The target is a bacterial phenylacetate-CoA ligase, with this sequence: MFVDPEQIAEISRKHPGLGRLRLVVDWVNQADVMTLKVEAPQPSPDLEKAMTDTIRTVCKVGGKVEFASVGALPNDGKVIDDVRKYT

The starting binder is a nanobody, numbered sequentially along its chain: QVQLVESGGGLVQAGGSLRLSCAASRRIDNLVAMAWFRQAPGKEREFVAKIYWDDGSTTYGDSVKGRFTISRDNAEYLVYLQMDSLKPEDTAVYYCAAAELPSKYDPTRFRTYWGQGTQVTVSS

Backbone model:
Amino acid sequence: MFVDPEQIAEISRKHPGLGRLRLVVDWVNQADVMTLKVEAPQPSPDLEKAMTDTIRTVCKVGGKVEFASVGALPNDGKVIDDVRKYT
Amino acid sequence: QVQLVESGGGLVQAGGSLRLSCAASRRIDNLVAMAWFRQAPGKEREFVAKIYWDDGSTTYGDSVKGRFTISRDNAEYLVYLQMDSLKPEDTAVYYCAAAELPSKYDPTRFRTYWGQGTQVTVSS
């Protein structure tokens, strides 16, 4: 996993007015993939593209953006959720 | 397949220092970054330090800033973690990791390699 919490905070600062962010890292079809879940009051294709570009710039790997309603993501202090199996 | 091999772990007194090394078994042609993570018993794996291979920029976990330094020999695919002012809370298995983009035309699919880990134990 090569994204750290400061990078998630940087993405949040570049796109103000959003709720919580949560990066999910998974192993799919023999590759690691990232999905950034974003609480957005007004989701849009323009915001999706802008945030996708920001992920690539900040993290130097790409990812997908998925919008959620405000308050839908867990409020547990966890900003990176690595669901890959390491054994 | 790339294998990462950590070395340099061991037992050290609080306030002491250790230097960890990690070597890749072969070249990693599309290497994005190398990093150190750690995991203490009963805890989640914690980010420690990362170095990006393109420009050498580094980032650190909050708990180790000012005490740990990540560095590299980019020609040899080696990464180091200099750990100073060690505390008992730094006791963990330390894992080396590398991230690769197998195709630069699809940056959403990357590959992570992990080492087996090396134990660091800091006694009071």

All structures and binding outcomes here are computational predictions, and none has been measured.

## Step 1: Position 110

Lysine in place of the binder's Phe110 is expected to reduce affinity sharply. In the template, the best design so far, this CDR3 residue rests against the target's Asp32, Val33, Met34 and Val61 and forms a backbone hydrogen bond with Asp32. The variant cannot be placed reliably on the target, probably because a charged, flexible chain suits this largely nonpolar patch poorly.

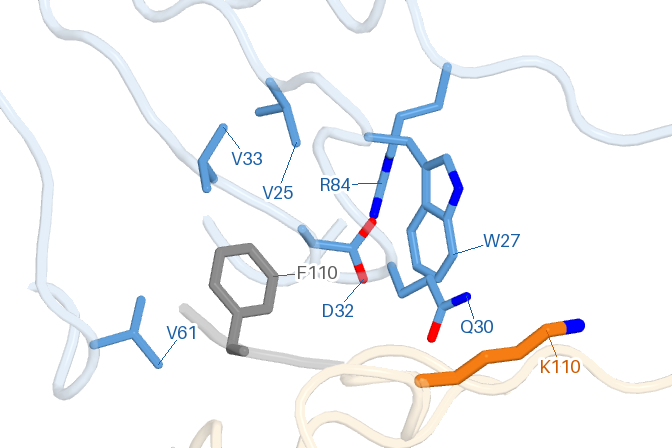
Lysine (orange) in place of Phe110 (gray), laid onto the earlier pose, with target residues including Asp32, Val33 and Val61 in blue. Throughout, dashed lines are the polar contacts of just the one model drawn; the text counts only contacts that most of the models share.

## Step 2: Position 107

With tyrosine in place of Pro107, predicted affinity is about unchanged. Both residues touch the target's Arg56 and share a backbone hydrogen bond with its Gly62. Tyrosine adds a hydrogen bond to Arg56, while the binder's Trp114 loses contact with target Tyr86. The position seems to have room for a large side chain, but proline stays.

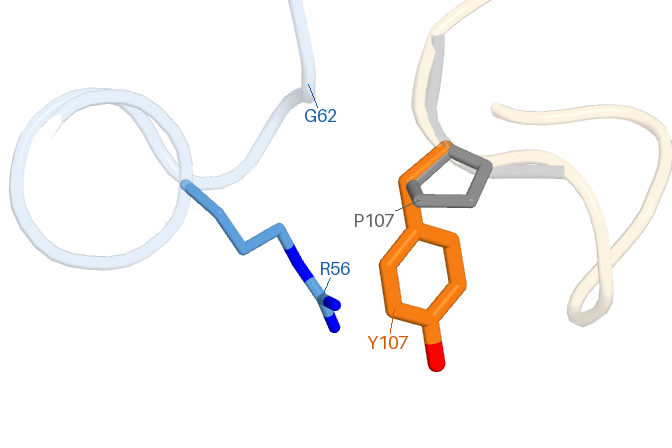
Tyrosine in place of Pro107, with target Arg56 and Gly62.

## Step 3: Position 99

Proline in place of Ala99 ranks far worse. The alanine lies against the ring of the target's Phe2, and the variant has no dependable bound pose. Proline restricts the backbone and removes an amide hydrogen, so it may distort the base of CDR3.

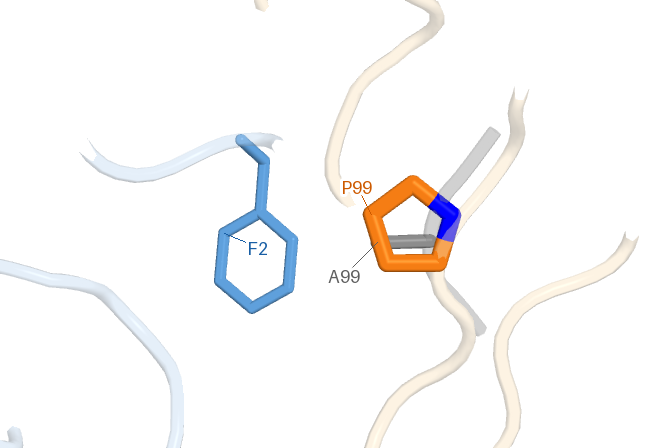
Proline in place of Ala99, with target Phe2.

## Step 4: Position 109

Serine in place of Arg109 makes the nanobody less likely to bind, by the model. The arginine hydrogen-bonds to the target backbone at Val28 and Asn29 and leans on Ala31. Serine is probably too short to do the same, although the variant's pose is too uncertain to show this.

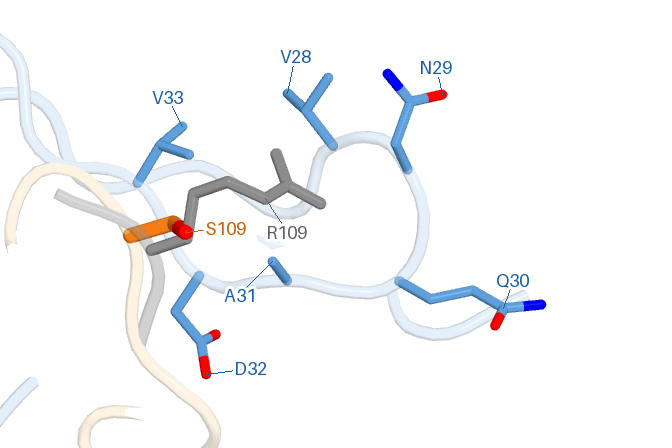
Serine in place of Arg109, with target Val28 through Val33.

## Step 5: Position 54

Tryptophan in place of Asp54 is predicted to be damaging. This CDR2 aspartate forms a salt bridge with the target's Lys60, whereas tryptophan finds no lasting partner. The binder's Asp55 also loses its bridge to Lys60, and Trp114 leaves target Tyr86. A new contact between binder Thr108 and target Gly63 apparently cannot make up for the lost charge pairing.

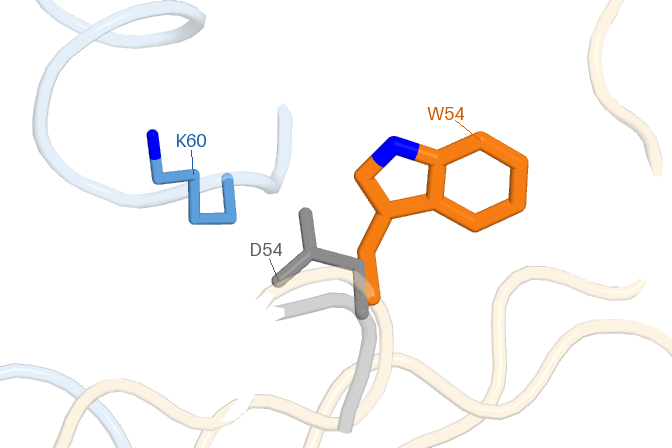
Tryptophan in place of Asp54, with target Lys60.

## Step 6: Position 109

Predicted affinity decreases with histidine in place of Arg109. Histidine keeps the contact with target Ala31 and adds Val33, and binder Thr108 picks up target Gly63. The hydrogen bonds to the target's Val28 and Asn29 disappear, however, suggesting that arginine's reach and donor groups matter more than the added packing.

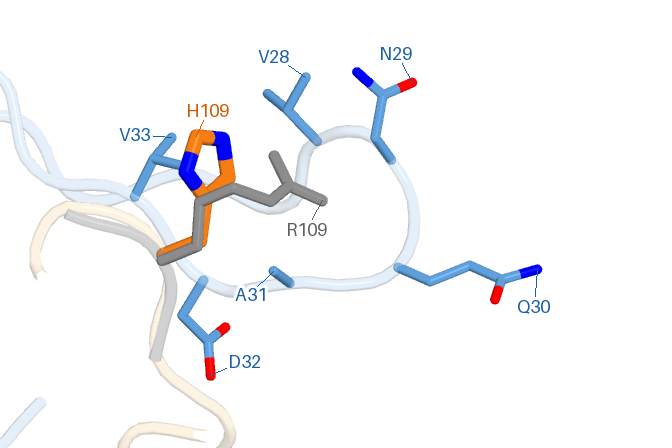
Histidine in place of Arg109, with target Val28 through Val33.

## Step 7: Position 101

Asparagine in place of Leu101 ranks worse. Leucine makes a nonpolar contact with the target's Val61, while asparagine only grazes its Arg56. Contacts also shift at the target's N-terminus, where binder Phe37 moves from Met1 to Phe2 and binder Val32 meets Met1. The cost could come from the lost hydrophobic contact or from this rearrangement.

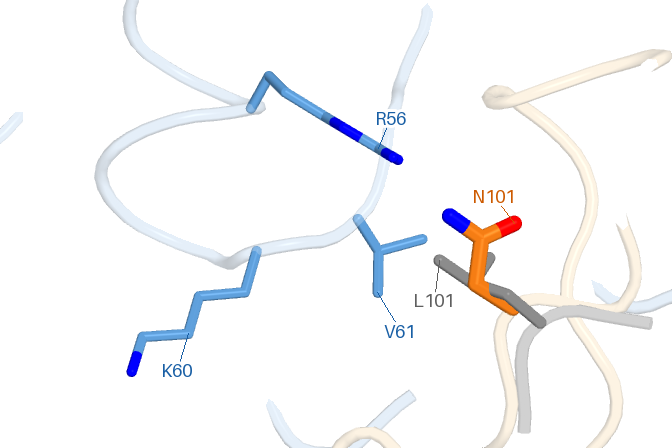
Asparagine in place of Leu101, with target Arg56, Lys60 and Val61.

## Step 8: Position 99

Arginine in place of Ala99 is expected to reduce affinity greatly. Where alanine fits against target Phe2, arginine leaves the model without a reliable complex. A long, charged side chain is presumably hard to house beside that ring.

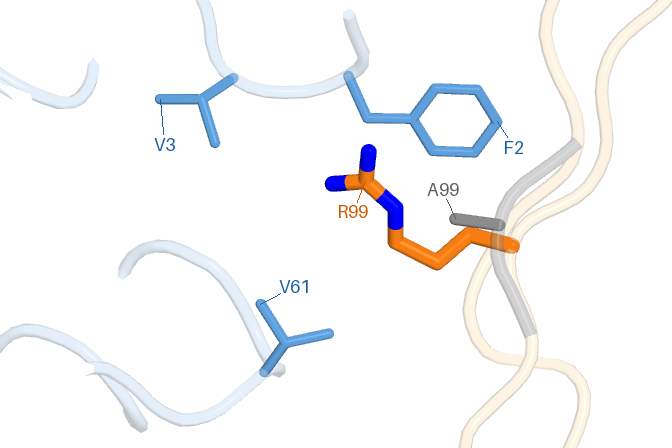
Arginine in place of Ala99, with target Phe2, Val3 and Val61.

## Step 9: Position 107

Aspartate in place of Pro107 is expected to enhance affinity. It retains the contact with target Arg56 and the backbone hydrogen bond with Gly62, and adds a salt bridge to Arg56. Since tyrosine's neutral hydrogen bond brought no net gain, the complementary charge is the likely benefit. Binder Leu101 loses touch with target Val61, so that contact appears dispensable here. The Asp107 design becomes the template.

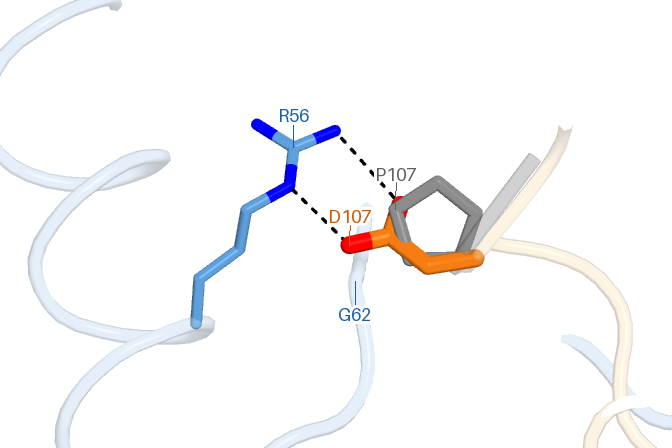
Aspartate in place of Pro107, with target Arg56 and Gly62.

## Step 10: Position 109

Methionine in place of Arg109 ranks worse than the new template. It still touches target Ala31 but cannot donate arginine's hydrogen bonds to the backbone of Val28 and Asn29. Binder Arg111 also comes away from target Trp27. Taken with serine and histidine, this suggests that the position needs both length and a polar tip.

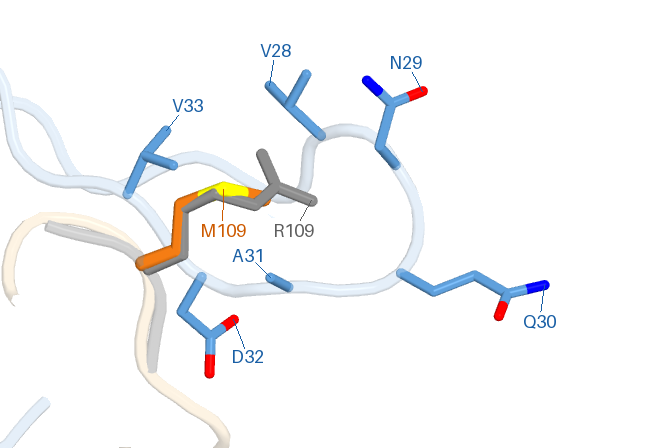
Methionine in place of Arg109, with target Val28 through Val33.

## Step 11: Positions 110 and 111

With tryptophan in place of Phe110 and asparagine in place of Arg111, predicted affinity increases. Tryptophan keeps phenylalanine's contacts, extends to target Met1 and makes an additional hydrogen bond to Asp32. Asparagine gives up arginine's contact with target Trp27 and only brushes Gln30, Ala31 and Asp32. Binder Leu101 returns to target Val61.

The larger ring is a plausible source of the gain, but neither change is tested alone, so neither can take the credit. Both enter the template.

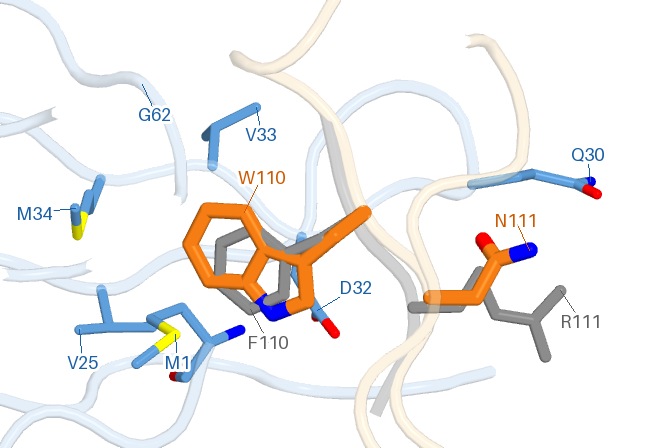
Tryptophan in place of Phe110 and asparagine in place of Arg111, with target residues including Met1, Gln30, Asp32, Val33 and Met34.

## Step 12: Position 110

Arginine in place of Trp110 makes the design far less likely to bind, by the model. The backbone hydrogen bond with target Asp32 survives, as does contact with Asp32, Met34 and Val61. Lost are Met1, Val33 and the additional hydrogen bond to Asp32. As with lysine, a positive charge seems a poor substitute for an aromatic surface, even with an aspartate nearby.

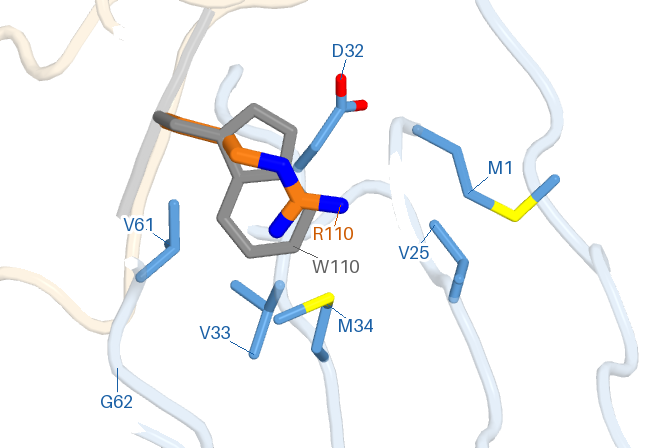
Arginine in place of Trp110, with target residues including Met1, Asp32, Val33, Met34 and Val61.

## Step 13: Position 99

Valine in place of Ala99 is predicted to be tolerated, with no clear gain. It meets target Phe2 as alanine does, while binder Ala97 loses that contact and the salt bridge between binder Glu44 and target Lys78 opens. A slightly larger nonpolar group apparently fits, but the template keeps alanine.

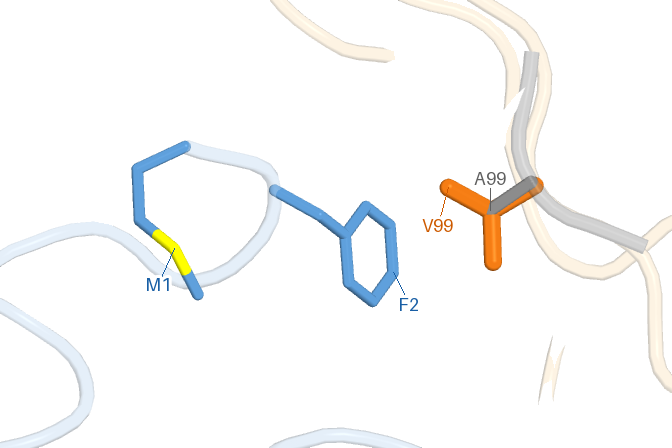
Valine in place of Ala99, with target Met1 and Phe2.

## Step 14: Position 33

Tyrosine in place of Ala33, in CDR1, ranks worse. Alanine sits against target Phe2, whereas tyrosine touches Met1 and hydrogen-bonds to the Phe2 backbone. The binder's Ala35 and Lys50 stop packing against Phe2, its Phe47 starts to, and its Thr112 bonds to the Met1 backbone. The bridge from binder Glu44 to target Lys78 is also lost. The bulky ring may push the target's N-terminus into a less favorable fit, despite the new hydrogen bonds.

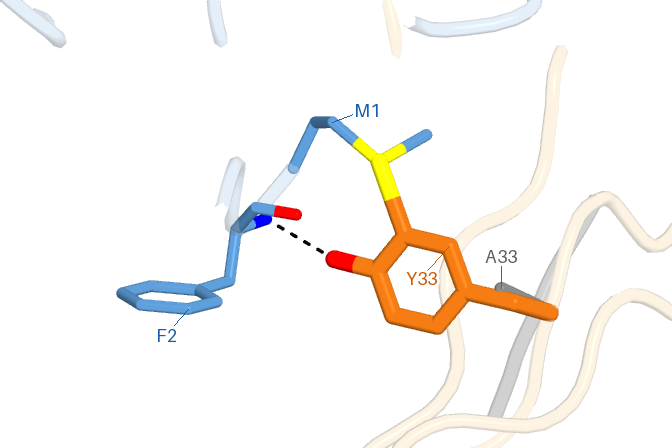
Tyrosine in place of Ala33, with target Met1 and Phe2.

## Step 15: Positions 108 and 109

Asparagine in place of Thr108, together with glycine in place of Arg109, is predicted to be severely damaging. Position 108 trades contact with target Gly62 for a hydrogen bond to Arg56. Glycine bonds backbone to backbone with Gly62, abandoning arginine's contacts with target Val28, Asn29 and Ala31, and binder Trp110 reaches target Val25. Losing the arginine fits the earlier setbacks at 109, but the effects of the two changes cannot be separated.

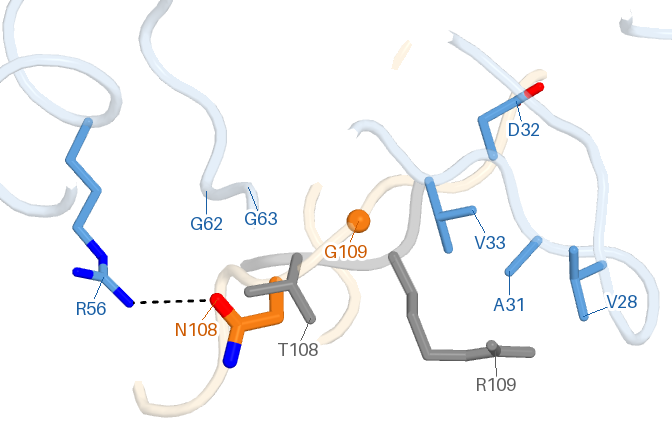
Asparagine in place of Thr108 and glycine in place of Arg109, with target residues including Val28, Ala31, Arg56 and Gly62.

## Step 16: Position 99

Arginine in place of Ala99, now in the template carrying Asp107, Trp110 and Asn111, is expected to reduce affinity. This time it can be placed, touching target Val61 as well as Phe2. Binder Lys50 no longer packs against Phe2, and binder Glu44 parts from target Lys78. The penalty is milder than in step 8, but again suggests that the site prefers something small and uncharged.

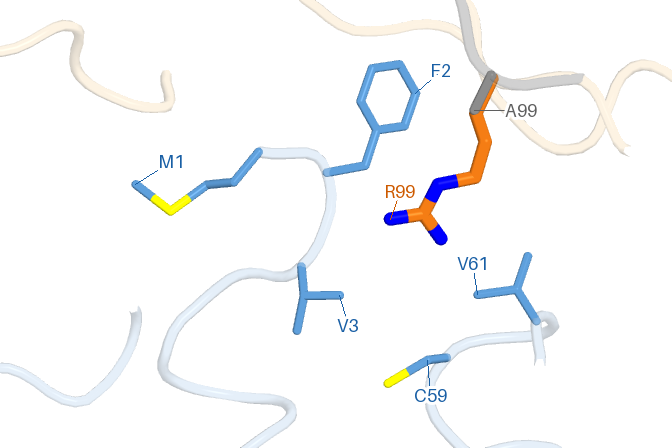
Arginine in place of Ala99, with target residues including Met1, Phe2 and Val61.

## Step 17: Position 97

Glutamate in place of Ala97 is predicted to be advantageous. Alanine simply touches target Phe2, while glutamate hydrogen-bonds to its backbone. The packing around Phe2 changes too, with the binder's Val32, Tyr52 and Trp110 taking over from Ala33 and Ala35. The carboxylate may anchor the target's N-terminus so that Phe2 settles among larger side chains.

The salt bridge from binder Glu44 to target Lys78 is lost here as well, so it seems unimportant. Glu97 joins the template.

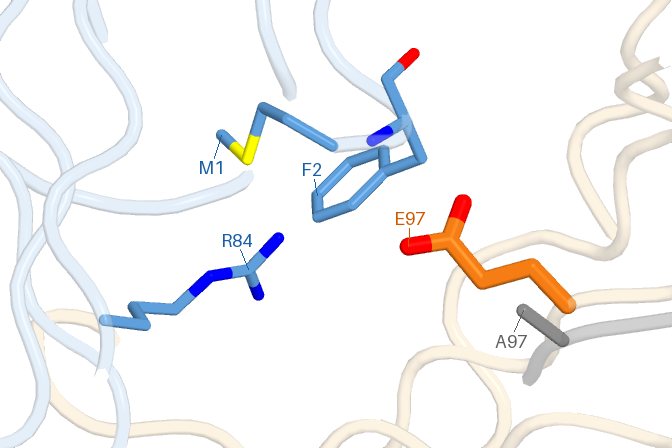
Glutamate in place of Ala97, with target Met1, Phe2 and Arg84.

## Step 18: Position 54

Predicted affinity decreases with arginine in place of Asp54. The salt bridge with target Lys60 disappears, and arginine, which carries the same charge as that lysine, holds no stable contact. Elsewhere, binder Glu97 bonds to the backbone of target Met1, and Trp110 exchanges Met1 for Val25 and gains a hydrogen bond to Asp32. Alongside the tryptophan result at 54, this points to the negative charge as the useful feature.

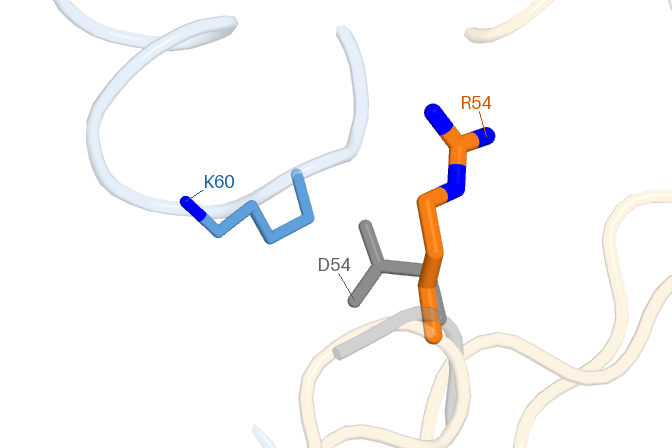
Arginine in place of Asp54, with target Lys60.

## Step 19: Position 108

Aspartate in place of Thr108 ranks about level with the template. It swaps contact with target Gly62 for a salt bridge to Arg56. Binder Lys50 regains target Phe2, and Trp110 adds contact with Val25 and a hydrogen bond to Asp32. However, binder Arg109 loses its hydrogen bonds to target Val28 and Asn29, and the gains and losses may cancel. Threonine stays.

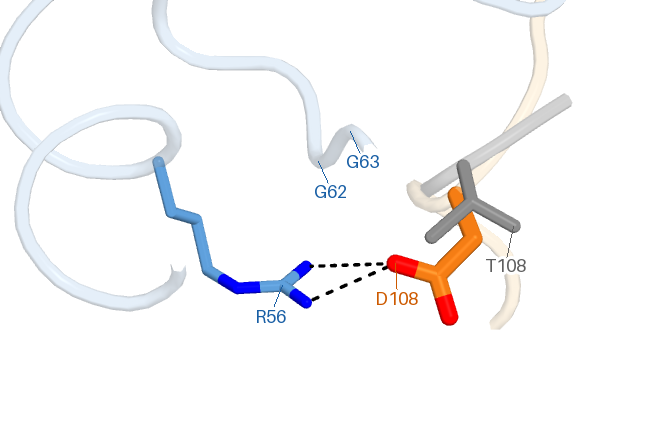
Aspartate in place of Thr108, with target Arg56, Gly62 and Gly63.

## The final design

The best design overall is the template from step 17: QVQLVESGGGLVQAGGSLRLSCAASRRIDNLVAMAWFRQAPGKEREFVAKIYWDDGSTTYGDSVKGRFTISRDNAEYLVYLQMDSLKPEDTAVYYCEAAELPSKYDDTRWNTYWGQGTQVTVSS

It carries glutamate in place of Ala97, aspartate in place of Pro107, tryptophan in place of Phe110 and asparagine in place of Arg111. It ranks far better than the starting nanobody, and its interface is predicted with confidence.

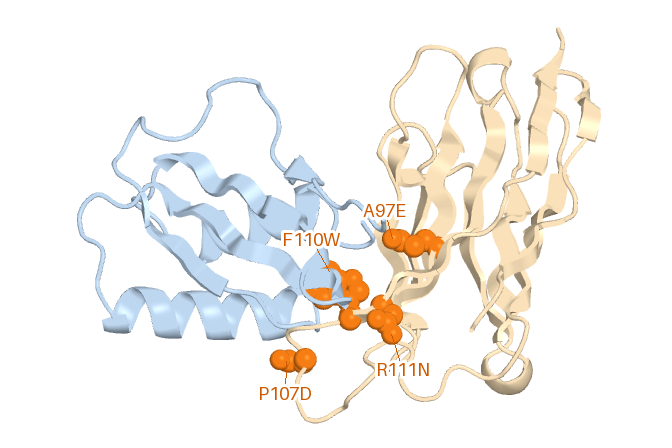
The whole final complex, with the target in pale blue, the binder in pale orange and the side chains that differ from the start as orange spheres.

## What this target wants

The predictions favor an aromatic residue at binder position 110, covering the target's Val33, Met34 and Val61 and joined to Asp32 by a backbone hydrogen bond. Beside it they favor arginine at 109, which reaches the target backbone at Val28 and Asn29. Around target Phe2, they favor glutamate at binder position 97 to hold the backbone, alanine or valine at 99, and alanine over tyrosine at 33.

The target's basic residues are best met by acids, with binder Asp107 facing Arg56 and Asp54 facing Lys60, supported by Asp55. A second acid for Arg56, at 108, brings no net predicted gain. The binder's Lys50 and Tyr52 bond to the target around Asp4, Gln7 and Cys59, and its Thr112 to Asp32 and Arg84, though these positions are never varied.

The predictions disfavor a positive charge at binder positions 54, 99 or 110, tryptophan at 54, proline at 99, asparagine at 101, and every replacement tried for Arg109. They reward new contacts only when the rest of the interface can accommodate them, as several variants gain contacts and still rank worse.